Engineer: The target is an ABM domain-containing protein from Flavobacteriales. Its site spans strands and neighbouring helices, and the binder is an antibody Fv.

Target: MNRLYIVALFHFKENYLDEALQLLEKLVAGTRKEEGCLQYDLVEDVDNKGIFFLMELWETAELHRQHSASEHLSEFRKNAAPLFESSTEVYRGSKVF

Starting Fv: VH: QVQLVQSGAEVKKPGASVKVSCKASGYTSTISEMNWMRQAPGQGLEWMGWIDALISEITYADKFQGRVTFTLDTSISTAYMELSRLRSDDTAVYYCARRDQRIGALAYWGQGTLVTVSS VL: DVVMTQSPLSLPVTLGQPASISCRSSQSLLDSYFRILLHWYLQKPGQSPQLLIYLASNRASGVPDRFSGSGSGTDFTLKISRVEAEDVGVYYCMQGVQFPHTFGQGTKLEIK

Co-folded model of the target and the binder:
Amino acid sequence: MNRLYIVALFHFKENYLDEALQLLEKLVAGTRKEEGCLQYDLVEDVDNKGIFFLMELWETAELHRQHSASEHLSEFRKNAAPLFESSTEVYRGSKVF
Amino acid sequence: QVQLVQSGAEVKKPGASVKVSCKASGYTSTISEMNWMRQAPGQGLEWMGWIDALISEITYADKFQGRVTFTLDTSISTAYMELSRLRSDDTAVYYCARRDQRIGALAYWGQGTLVTVSS
Amino acid sequence: DVVMTQSPLSLPVTLGQPASISCRSSQSLLDSYFRILLHWYLQKPGQSPQLLIYLASNRASGVPDRFSGSGSGTDFTLKISRVEAEDVGVYYCMQGVQFPHTFGQGTKLEIK
Repeated sequence: MNRLYIVALFHFKENYLDEALQLLEKLVAGTRKEEGCLQYDLVEDVDNKGIFFLMELWETAELHRQHSASEHLSEFRKNAAPLFESSTEVYRGSKVF
Repeated sequence: QVQLVQSGAEVKKPGASVKVSCKASGYTSTISEMNWMRQAPGQGLEWMGWIDALISEITYADKFQGRVTFTLDTSISTAYMELSRLRSDDTAVYYCARRDQRIGALAYWGQGTLVTVSS
Repeated sequence: DVVMTQSPLSLPVTLGQPASISCRSSQSLLDSYFRILLHWYLQKPGQSPQLLIYLASNRASGVPDRFSGSGSGTDFTLKISRVEAEDVGVYYCMQGVQFPHTFGQGTKLEIK
């Protein structure tokens, strides 16, 4: 099985950034403890306030699917819903070099 | 610009098999996944399944399990759907479609391949 | 399986008038990245389906702004503010959250 590379682009409302970051901190901390989570880093766009890239690397797609059912992800989804400015974009890729 | 070009119409007898090809043209990058749908005459769209080479997974809708096979030939950017033990109710237009991963939607569709199964 | 139920199945409309198509899912269409995996397709007569609206409310490239999508939870709506002759065809909603992916039954839009 190939490792799964994911970048998720989150776009939050500017006036809720502090709340969004608190929720994201909990999400990152919980996810990094999961089996198969090789990378889970939140990165902020340097020019666009409220835009973040979640940099993910998973050992397998199955372990990423198990992450999708996790308690900390479920909590994030419930609490973050009103904070988004626009739809999340998701990119999947494979290593080239 | 990505385009999907499917093989031509086919007429088959009950009990035969059909293999529909779907070639990605334009940019020559390796295809990573393909969805297959069908549409019987006068009927709605039905998802048949999906092949994803990125994660080495294939999923067939239960209705087609055991009769359908999806393959990818990345060297020629072509996906294949083979349906065996054909019945008259397999008469349909078969579509391939590629998902735009960024938005999660089937953004690119082939022109369709009519498969007619008659005695 | 996630059941997608469209209403109405037949939609005769006078040119220039609004049209509305409902799609209801048997369960939530929210994925793990908080995307609403509900998409709308238009199949014009004799053509392949084409993407119209993605992620419940976003117009695909080249789609006129008279088309709009909305909804949350399990109830979704496609609206056409002023129907034009080129809008004739069958409209399908589709969910992409769970295998097997499923379509609504289709709504045939006709000019009366």

Analyst: Structures and binding changes here are computed, not measured. HC and LC mark heavy- and light-chain residues, and unmarked residues are the target's. Each chain is numbered sequentially.

Engineer: In what direction would HC Asp52→Glu, HC Leu54→Ile, HC Arg102→Gln and LC Phe34→Met move binding?

Analyst: Predicted binding stays about level, so the start remains the current lead. HC Glu52 loses the Arg92 salt bridge, while HC Ile54 gains a backbone hydrogen bond to Asn2. HC Gln102 trades a backbone bond with Val90 for a bond to Tyr91, and LC Met34 keeps the ring's packing partners. Gains may offset losses.

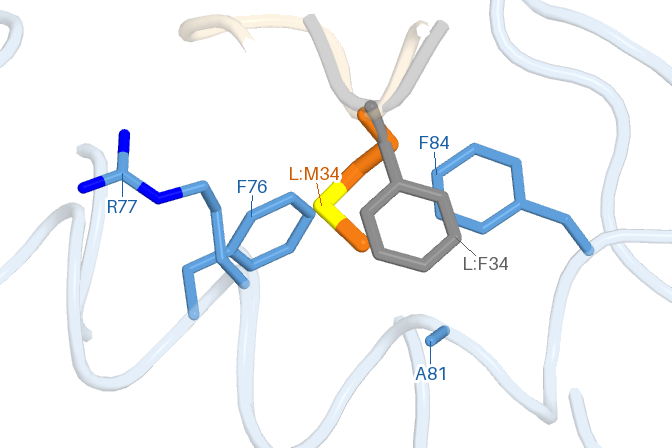
LC Phe34→Met is shown near Arg77, Ala81 and Phe84, with the old side chain gray, the new orange and target residues blue. Throughout, dashed lines are the polar contacts of just the one model drawn; the text follows the consensus of the predictions, so the two can differ.

Engineer: How do HC Leu54→Val, HC Ile55→Val, HC Arg102→Lys and LC Phe34→Tyr affect the bound state?

Analyst: The modelled complex is stabilised, making this the current lead. HC Val54 releases Ser94, HC Val55 adds Leu4, and HC Lys102 loses the Val90 bond. LC Tyr34 still meets Arg77, Ala81 and Phe84. HC Gln101 now lies against Tyr91 and Arg92, bonding to the latter's backbone, so shorter neighbours may help it settle.

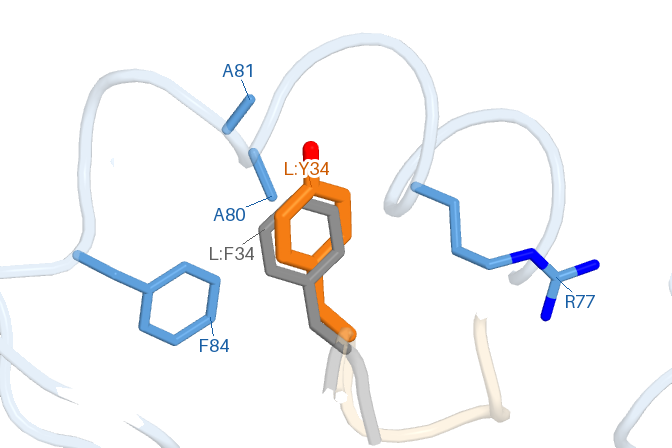
LC Phe34→Tyr appears with Arg77, Ala81 and Phe84.

Engineer: Briefly, what do HC Arg99→Lys, LC Asp31→Thr, LC Tyr34→Phe and LC Phe99→Tyr do?

Analyst: They impair predicted binding. LC Phe34 touches more of the target and LC Tyr99 meets Arg65, but LC Tyr33 and LC Arg35 lose their Thr88 packing, and LC Ser32 leaves Ser68. That loop, CDR-L1, may sit less well.

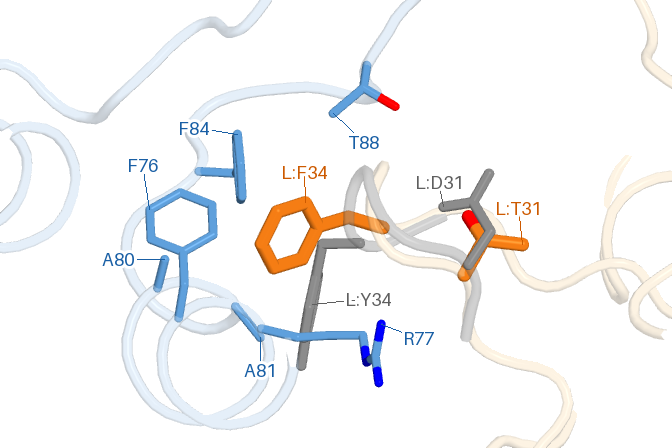
LC Tyr34→Phe and LC Asp31→Thr appear with Phe76, Arg77 and Thr88.

Engineer: Does the variant with HC Val54→Phe, LC Tyr33→Asp and LC Arg35→Tyr bind more tightly than the current lead?

Analyst: No, predicted binding is far weaker, with no reliable placement. In the lead, LC Tyr33 nestles against Ala8 and Val90 and hydrogen-bonds to Glu56 and His64. Aspartate would remove the ring and bring negative charge toward Glu56, a plausible cost.

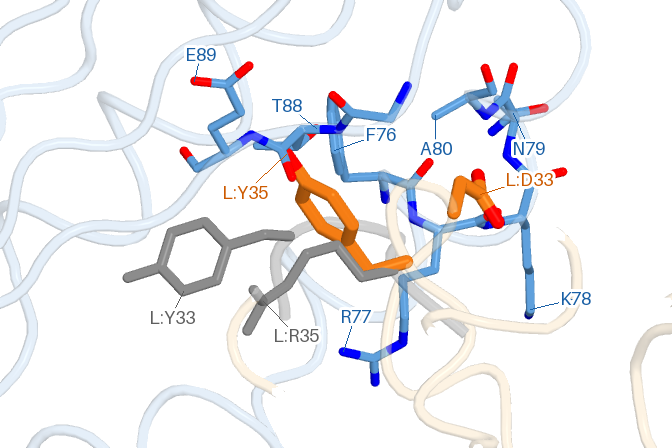
LC Tyr33→Asp and LC Arg35→Tyr are overlaid on the earlier pose, with Phe76, Arg77 and Thr88.

Engineer: True or false: HC Val54→Leu, HC Val55→Ile, HC Ile103→Phe and LC Tyr34→Phe change binding very little.

Analyst: False; computed binding deteriorates. HC Leu54 reaches Asn2, Gly93 and Ser94, HC Phe103 meets Glu89, and LC Phe34 adds Phe76. However, HC Ile55 loses Leu4 and LC Tyr33 its Thr88 packing. Wider contact need not mean better fit.

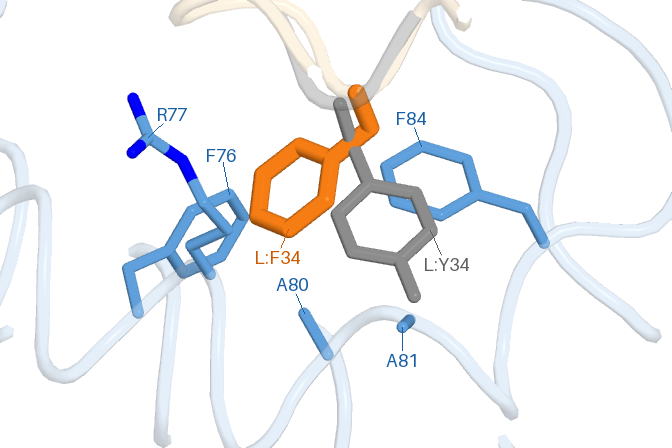
LC Tyr34→Phe is drawn with Phe76, Arg77 and Phe84.

Engineer: Would HC Val54→Leu, HC Val55→Ile, HC Ser56→Asp and HC Arg99→Ile make a stronger or weaker binder?

Analyst: Weaker, by prediction. HC Ile99 removes a positive charge near Arg92, but HC Asp56 gives up serine's hydrogen bond to Asn2, and HC Gln101 loses its Tyr91 contact and Arg92 backbone bond. Those losses may outweigh any eased repulsion.

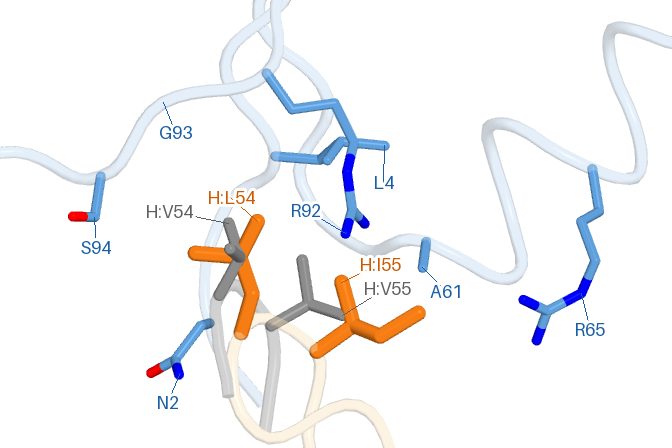
HC Val54→Leu and HC Val55→Ile appear with Asn2, Leu4 and Arg92.

Engineer: Which way would LC Tyr34→Asn with LC Gln98→Glu move binding?

Analyst: Upward in the prediction, and this becomes the current lead. LC Asn34 releases Ala81 but keeps Arg77 and Phe84, and its small amide hydrogen-bonds to the Arg77 backbone. LC Glu98 makes no lasting contact, so that bond is the likelier explanation, though neither substitution is isolated.

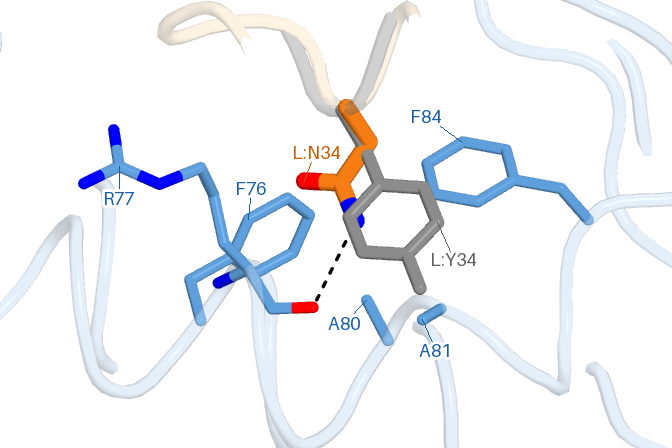
LC Tyr34→Asn is shown with Arg77, Ala81 and Phe84.

Engineer: How would you characterise the impact of HC Ser56→Thr, LC Ser32→Trp and LC Asn34→Met?

Analyst: The modelled bound state is destabilised. HC Thr56 bonds to Asn2 and LC Trp32 adds His64, but LC Met34, while regaining Ala81, cannot replace the amide's bond to Arg77. That loss or tryptophan's bulk may be responsible.

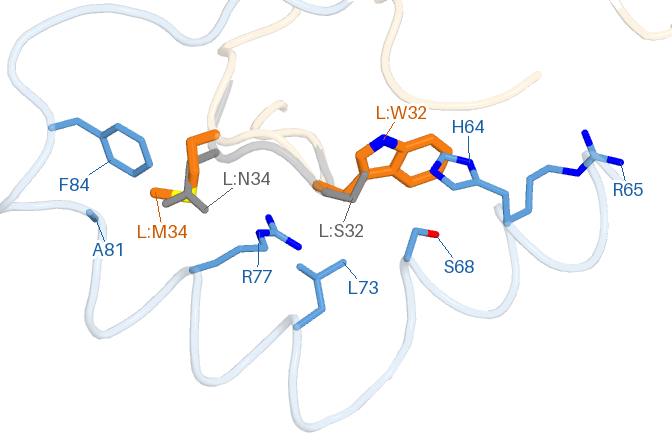
LC Ser32→Trp and LC Asn34→Met appear with His64, Ser68 and Arg77.

Engineer: Briefly: HC Gln101→His, HC Lys102→Arg, LC Tyr33→Glu and LC Asn34→Tyr?

Analyst: They severely impair predicted binding, leaving no trustworthy pose. The side chains that bonded to Glu56, His64 and the Arg77 and Arg92 backbones are all replaced, and Glu56 may repel LC Glu33.

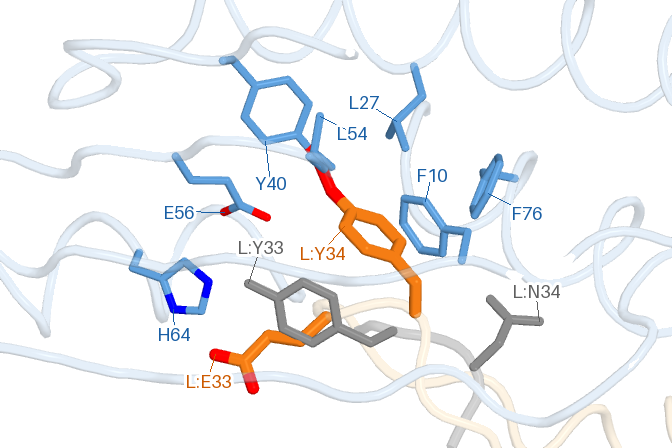
LC Tyr33→Glu and LC Asn34→Tyr are drawn with Phe10, Glu56 and His64.

Engineer: Does HC Val55→Ile with LC Asn34→Phe tighten binding?

Analyst: No, it is expected to weaken. HC Ile55 loses Leu4. LC Phe34 spreads over Phe76, Ala80 and Ala81 but forfeits the Arg77 bond, and LC Tyr33 loses its Thr88 packing. A polar contact may suit this helix better than added hydrophobic surface.

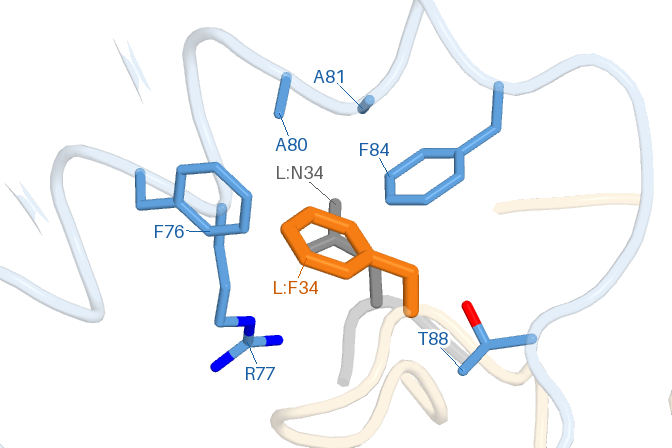
LC Asn34→Phe appears with Phe76, Arg77 and Ala80.

Engineer: True or false: LC Asp31→Ser with LC Asn58→Asp makes little difference.

Analyst: False; predicted binding deteriorates sharply, and the pose is uncertain. In the lead, these residues only graze Arg77 and Ser87 respectively, so the contacts don't explain the drop.

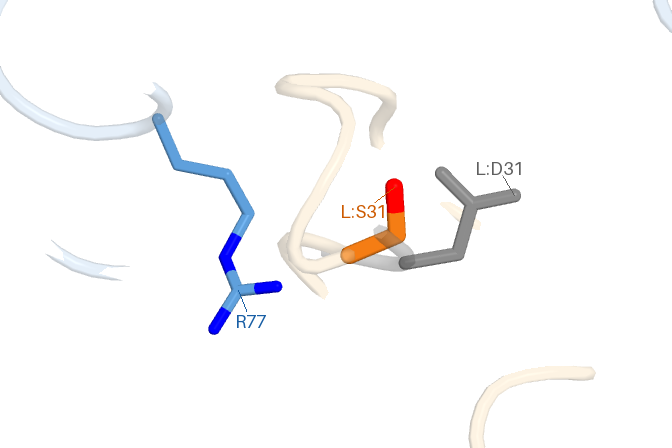
LC Asp31→Ser is overlaid on the earlier pose beside Arg77.

Engineer: Stronger or weaker with LC Ser32→Arg and LC Leu55→Met?

Analyst: Far weaker, as modelled. LC Arg32 leaves Ser68 and bonds to His64 and the Arg65 backbone, while LC Met55 holds no contact. The pose shifts, costing HC Lys102 its packing with Tyr91 and LC Tyr33 its packing with Thr88. Accommodating the long arginine may displace the Fv.

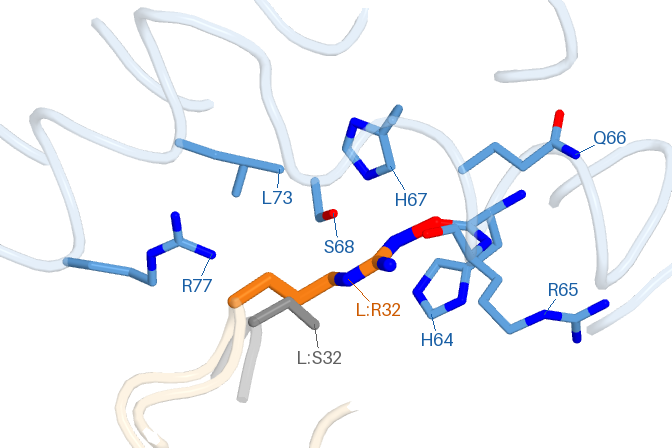
LC Ser32→Arg is shown with His64, Arg65 and Ser68.

Engineer: In what direction would LC Asp31→Gln and LC Tyr33→Met move binding?

Analyst: Steeply downward in the prediction, with no dependable pose. Methionine is hydrophobic but lacks tyrosine's flat ring and hydroxyl, so it probably cannot satisfy Glu56 and His64. Losing LC Asp31 may also matter.

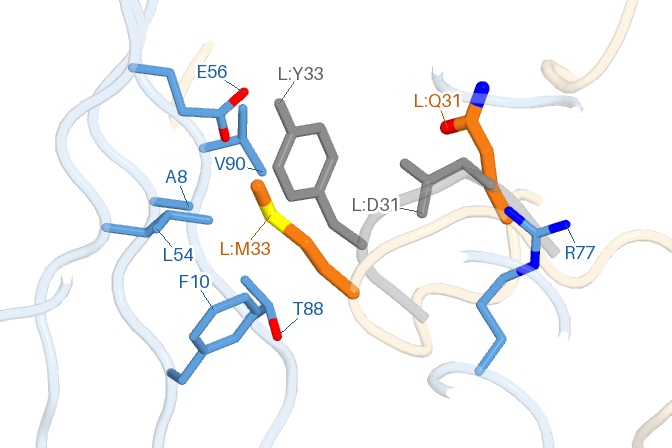
LC Tyr33→Met and LC Asp31→Gln are overlaid on the earlier pose, with Phe10, Glu56 and Arg77.

Engineer: What happens to the bound state with HC Ser56→Tyr, HC Gln101→Val, LC Ser32→Arg and LC Asn34→Leu?

Analyst: It is predicted to be greatly destabilised, its geometry unresolved. Valine and leucine cannot make the side-chain hydrogen bonds that held the Arg92 and Arg77 backbones, and LC Arg32 may crowd the site.

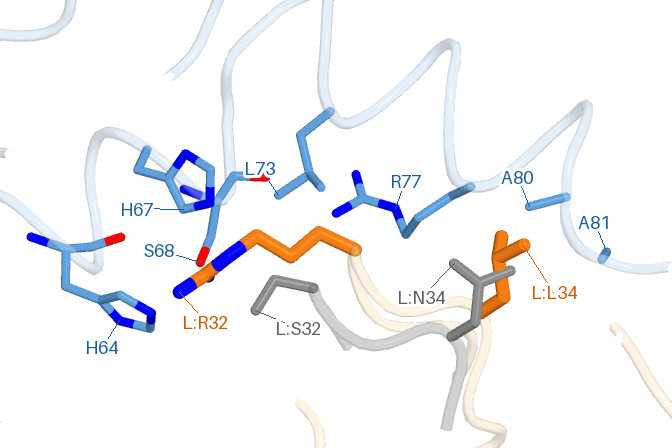
LC Ser32→Arg and LC Asn34→Leu are overlaid on the earlier pose, with His64, Ser68 and Arg77.

Engineer: Briefly: LC Ser32→Phe plus LC Arg35→Trp, and binding?

Analyst: They greatly impair computed binding, and no convincing arrangement emerges. In the lead, LC Ser32 sits against Ser68 and Leu73, and LC Arg35 against Thr88 and Val90. Rigid rings may not fit there.

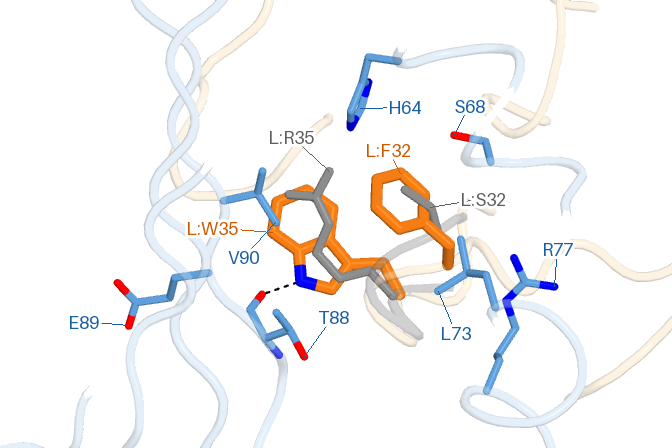
LC Ser32→Phe and LC Arg35→Trp appear with Ser68, Leu73, Thr88 and Val90.

Engineer: Does the variant with HC Gln101→His and LC Tyr33→His bind more tightly?

Analyst: No; predicted binding is far weaker and the placement unreliable. LC His33 is aromatic but probably too short to bridge Glu56 and His64 as tyrosine does. The bond from HC Gln101 to the Arg92 backbone may also be lost.

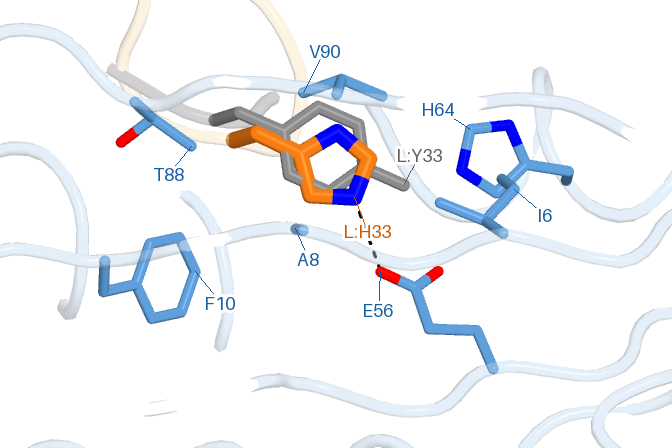
LC Tyr33→His is drawn with Ala8, Glu56 and His64.

Engineer: True or false: HC Val55→Ile, HC Arg99→Ile and HC Ile103→Leu change binding very little.

Analyst: False; predicted binding improves, and this becomes the current lead. HC Ile55 keeps Ala61 but loses Leu4, and neither HC Ile99 nor HC Leu103 steadily touches the target. Removing the positive charge near Arg92 may help, although HC Ile99 also appears in a weaker variant, where HC Gln101 loses its bond. LC Tyr33 sheds its Thr88 packing here too, so that loss alone cannot explain the earlier setbacks.

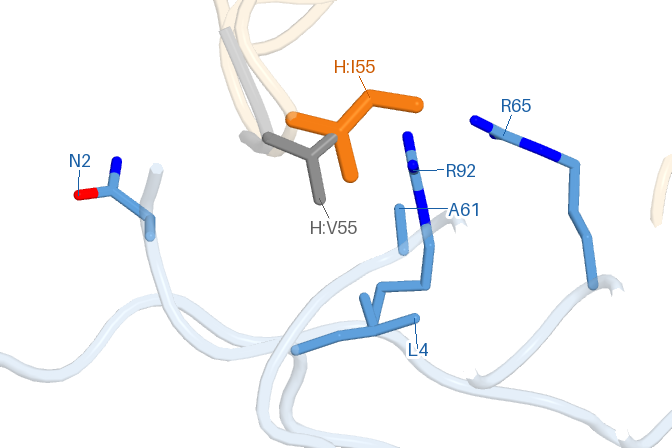
HC Val55→Ile appears with Leu4, Ala61 and Arg92.

Engineer: Which design comes out best overall?

Analyst: That last variant, predicted to bind far better than the start. It carries HC Leu54→Val, HC Arg99→Ile, HC Arg102→Lys, HC Ile103→Leu, LC Phe34→Asn and LC Gln98→Glu.

Final Fv: VH: QVQLVQSGAEVKKPGASVKVSCKASGYTSTISEMNWMRQAPGQGLEWMGWIDAVISEITYADKFQGRVTFTLDTSISTAYMELSRLRSDDTAVYYCARIDQKLGALAYWGQGTLVTVSS VL: DVVMTQSPLSLPVTLGQPASISCRSSQSLLDSYNRILLHWYLQKPGQSPQLLIYLASNRASGVPDRFSGSGSGTDFTLKISRVEAEDVGVYYCMQGVEFPHTFGQGTKLEIK

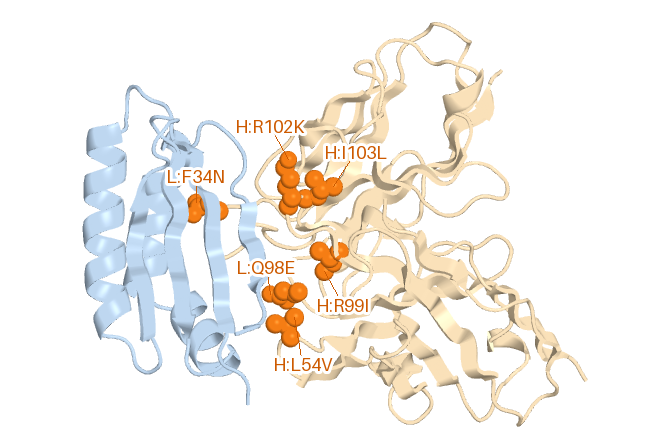
The final complex shows the target in pale blue and the binder in pale orange, with side chains that differ from the start as orange spheres.

Engineer: What does this target want from a binder?

Analyst: Substitutions come in groups, so individual preferences are inferred. In CDR-L1, the predictions favor LC Tyr33, packed against Ala8 and Val90 and hydrogen-bonded to Glu56, His64 and, through its backbone, Thr88. Around it they favor small LC Ser32 at Ser68, polar LC Asn34 at the Arg77 backbone, and flexible LC Arg35 along Thr88 and Val90.

On the heavy chain, the favored design pairs acidic HC Asp52 and HC Glu57 with Arg92 and Arg65, and rests aliphatic HC Val54 and HC Ile55 against Arg92 and Ala61. HC Gln101 offers an amide to the Arg92 backbone, HC Lys102 lies along Glu89 and Tyr91, and HC position 99 is uncharged.

The predictions argue against replacing LC Tyr33, enlarging LC Ser32, making LC Arg35 aromatic, or trading hydrogen-bonding amides for hydrophobic bulk. They also favor keeping LC Asp31 and LC Asn58, the latter bonded to Ser87 in the final model.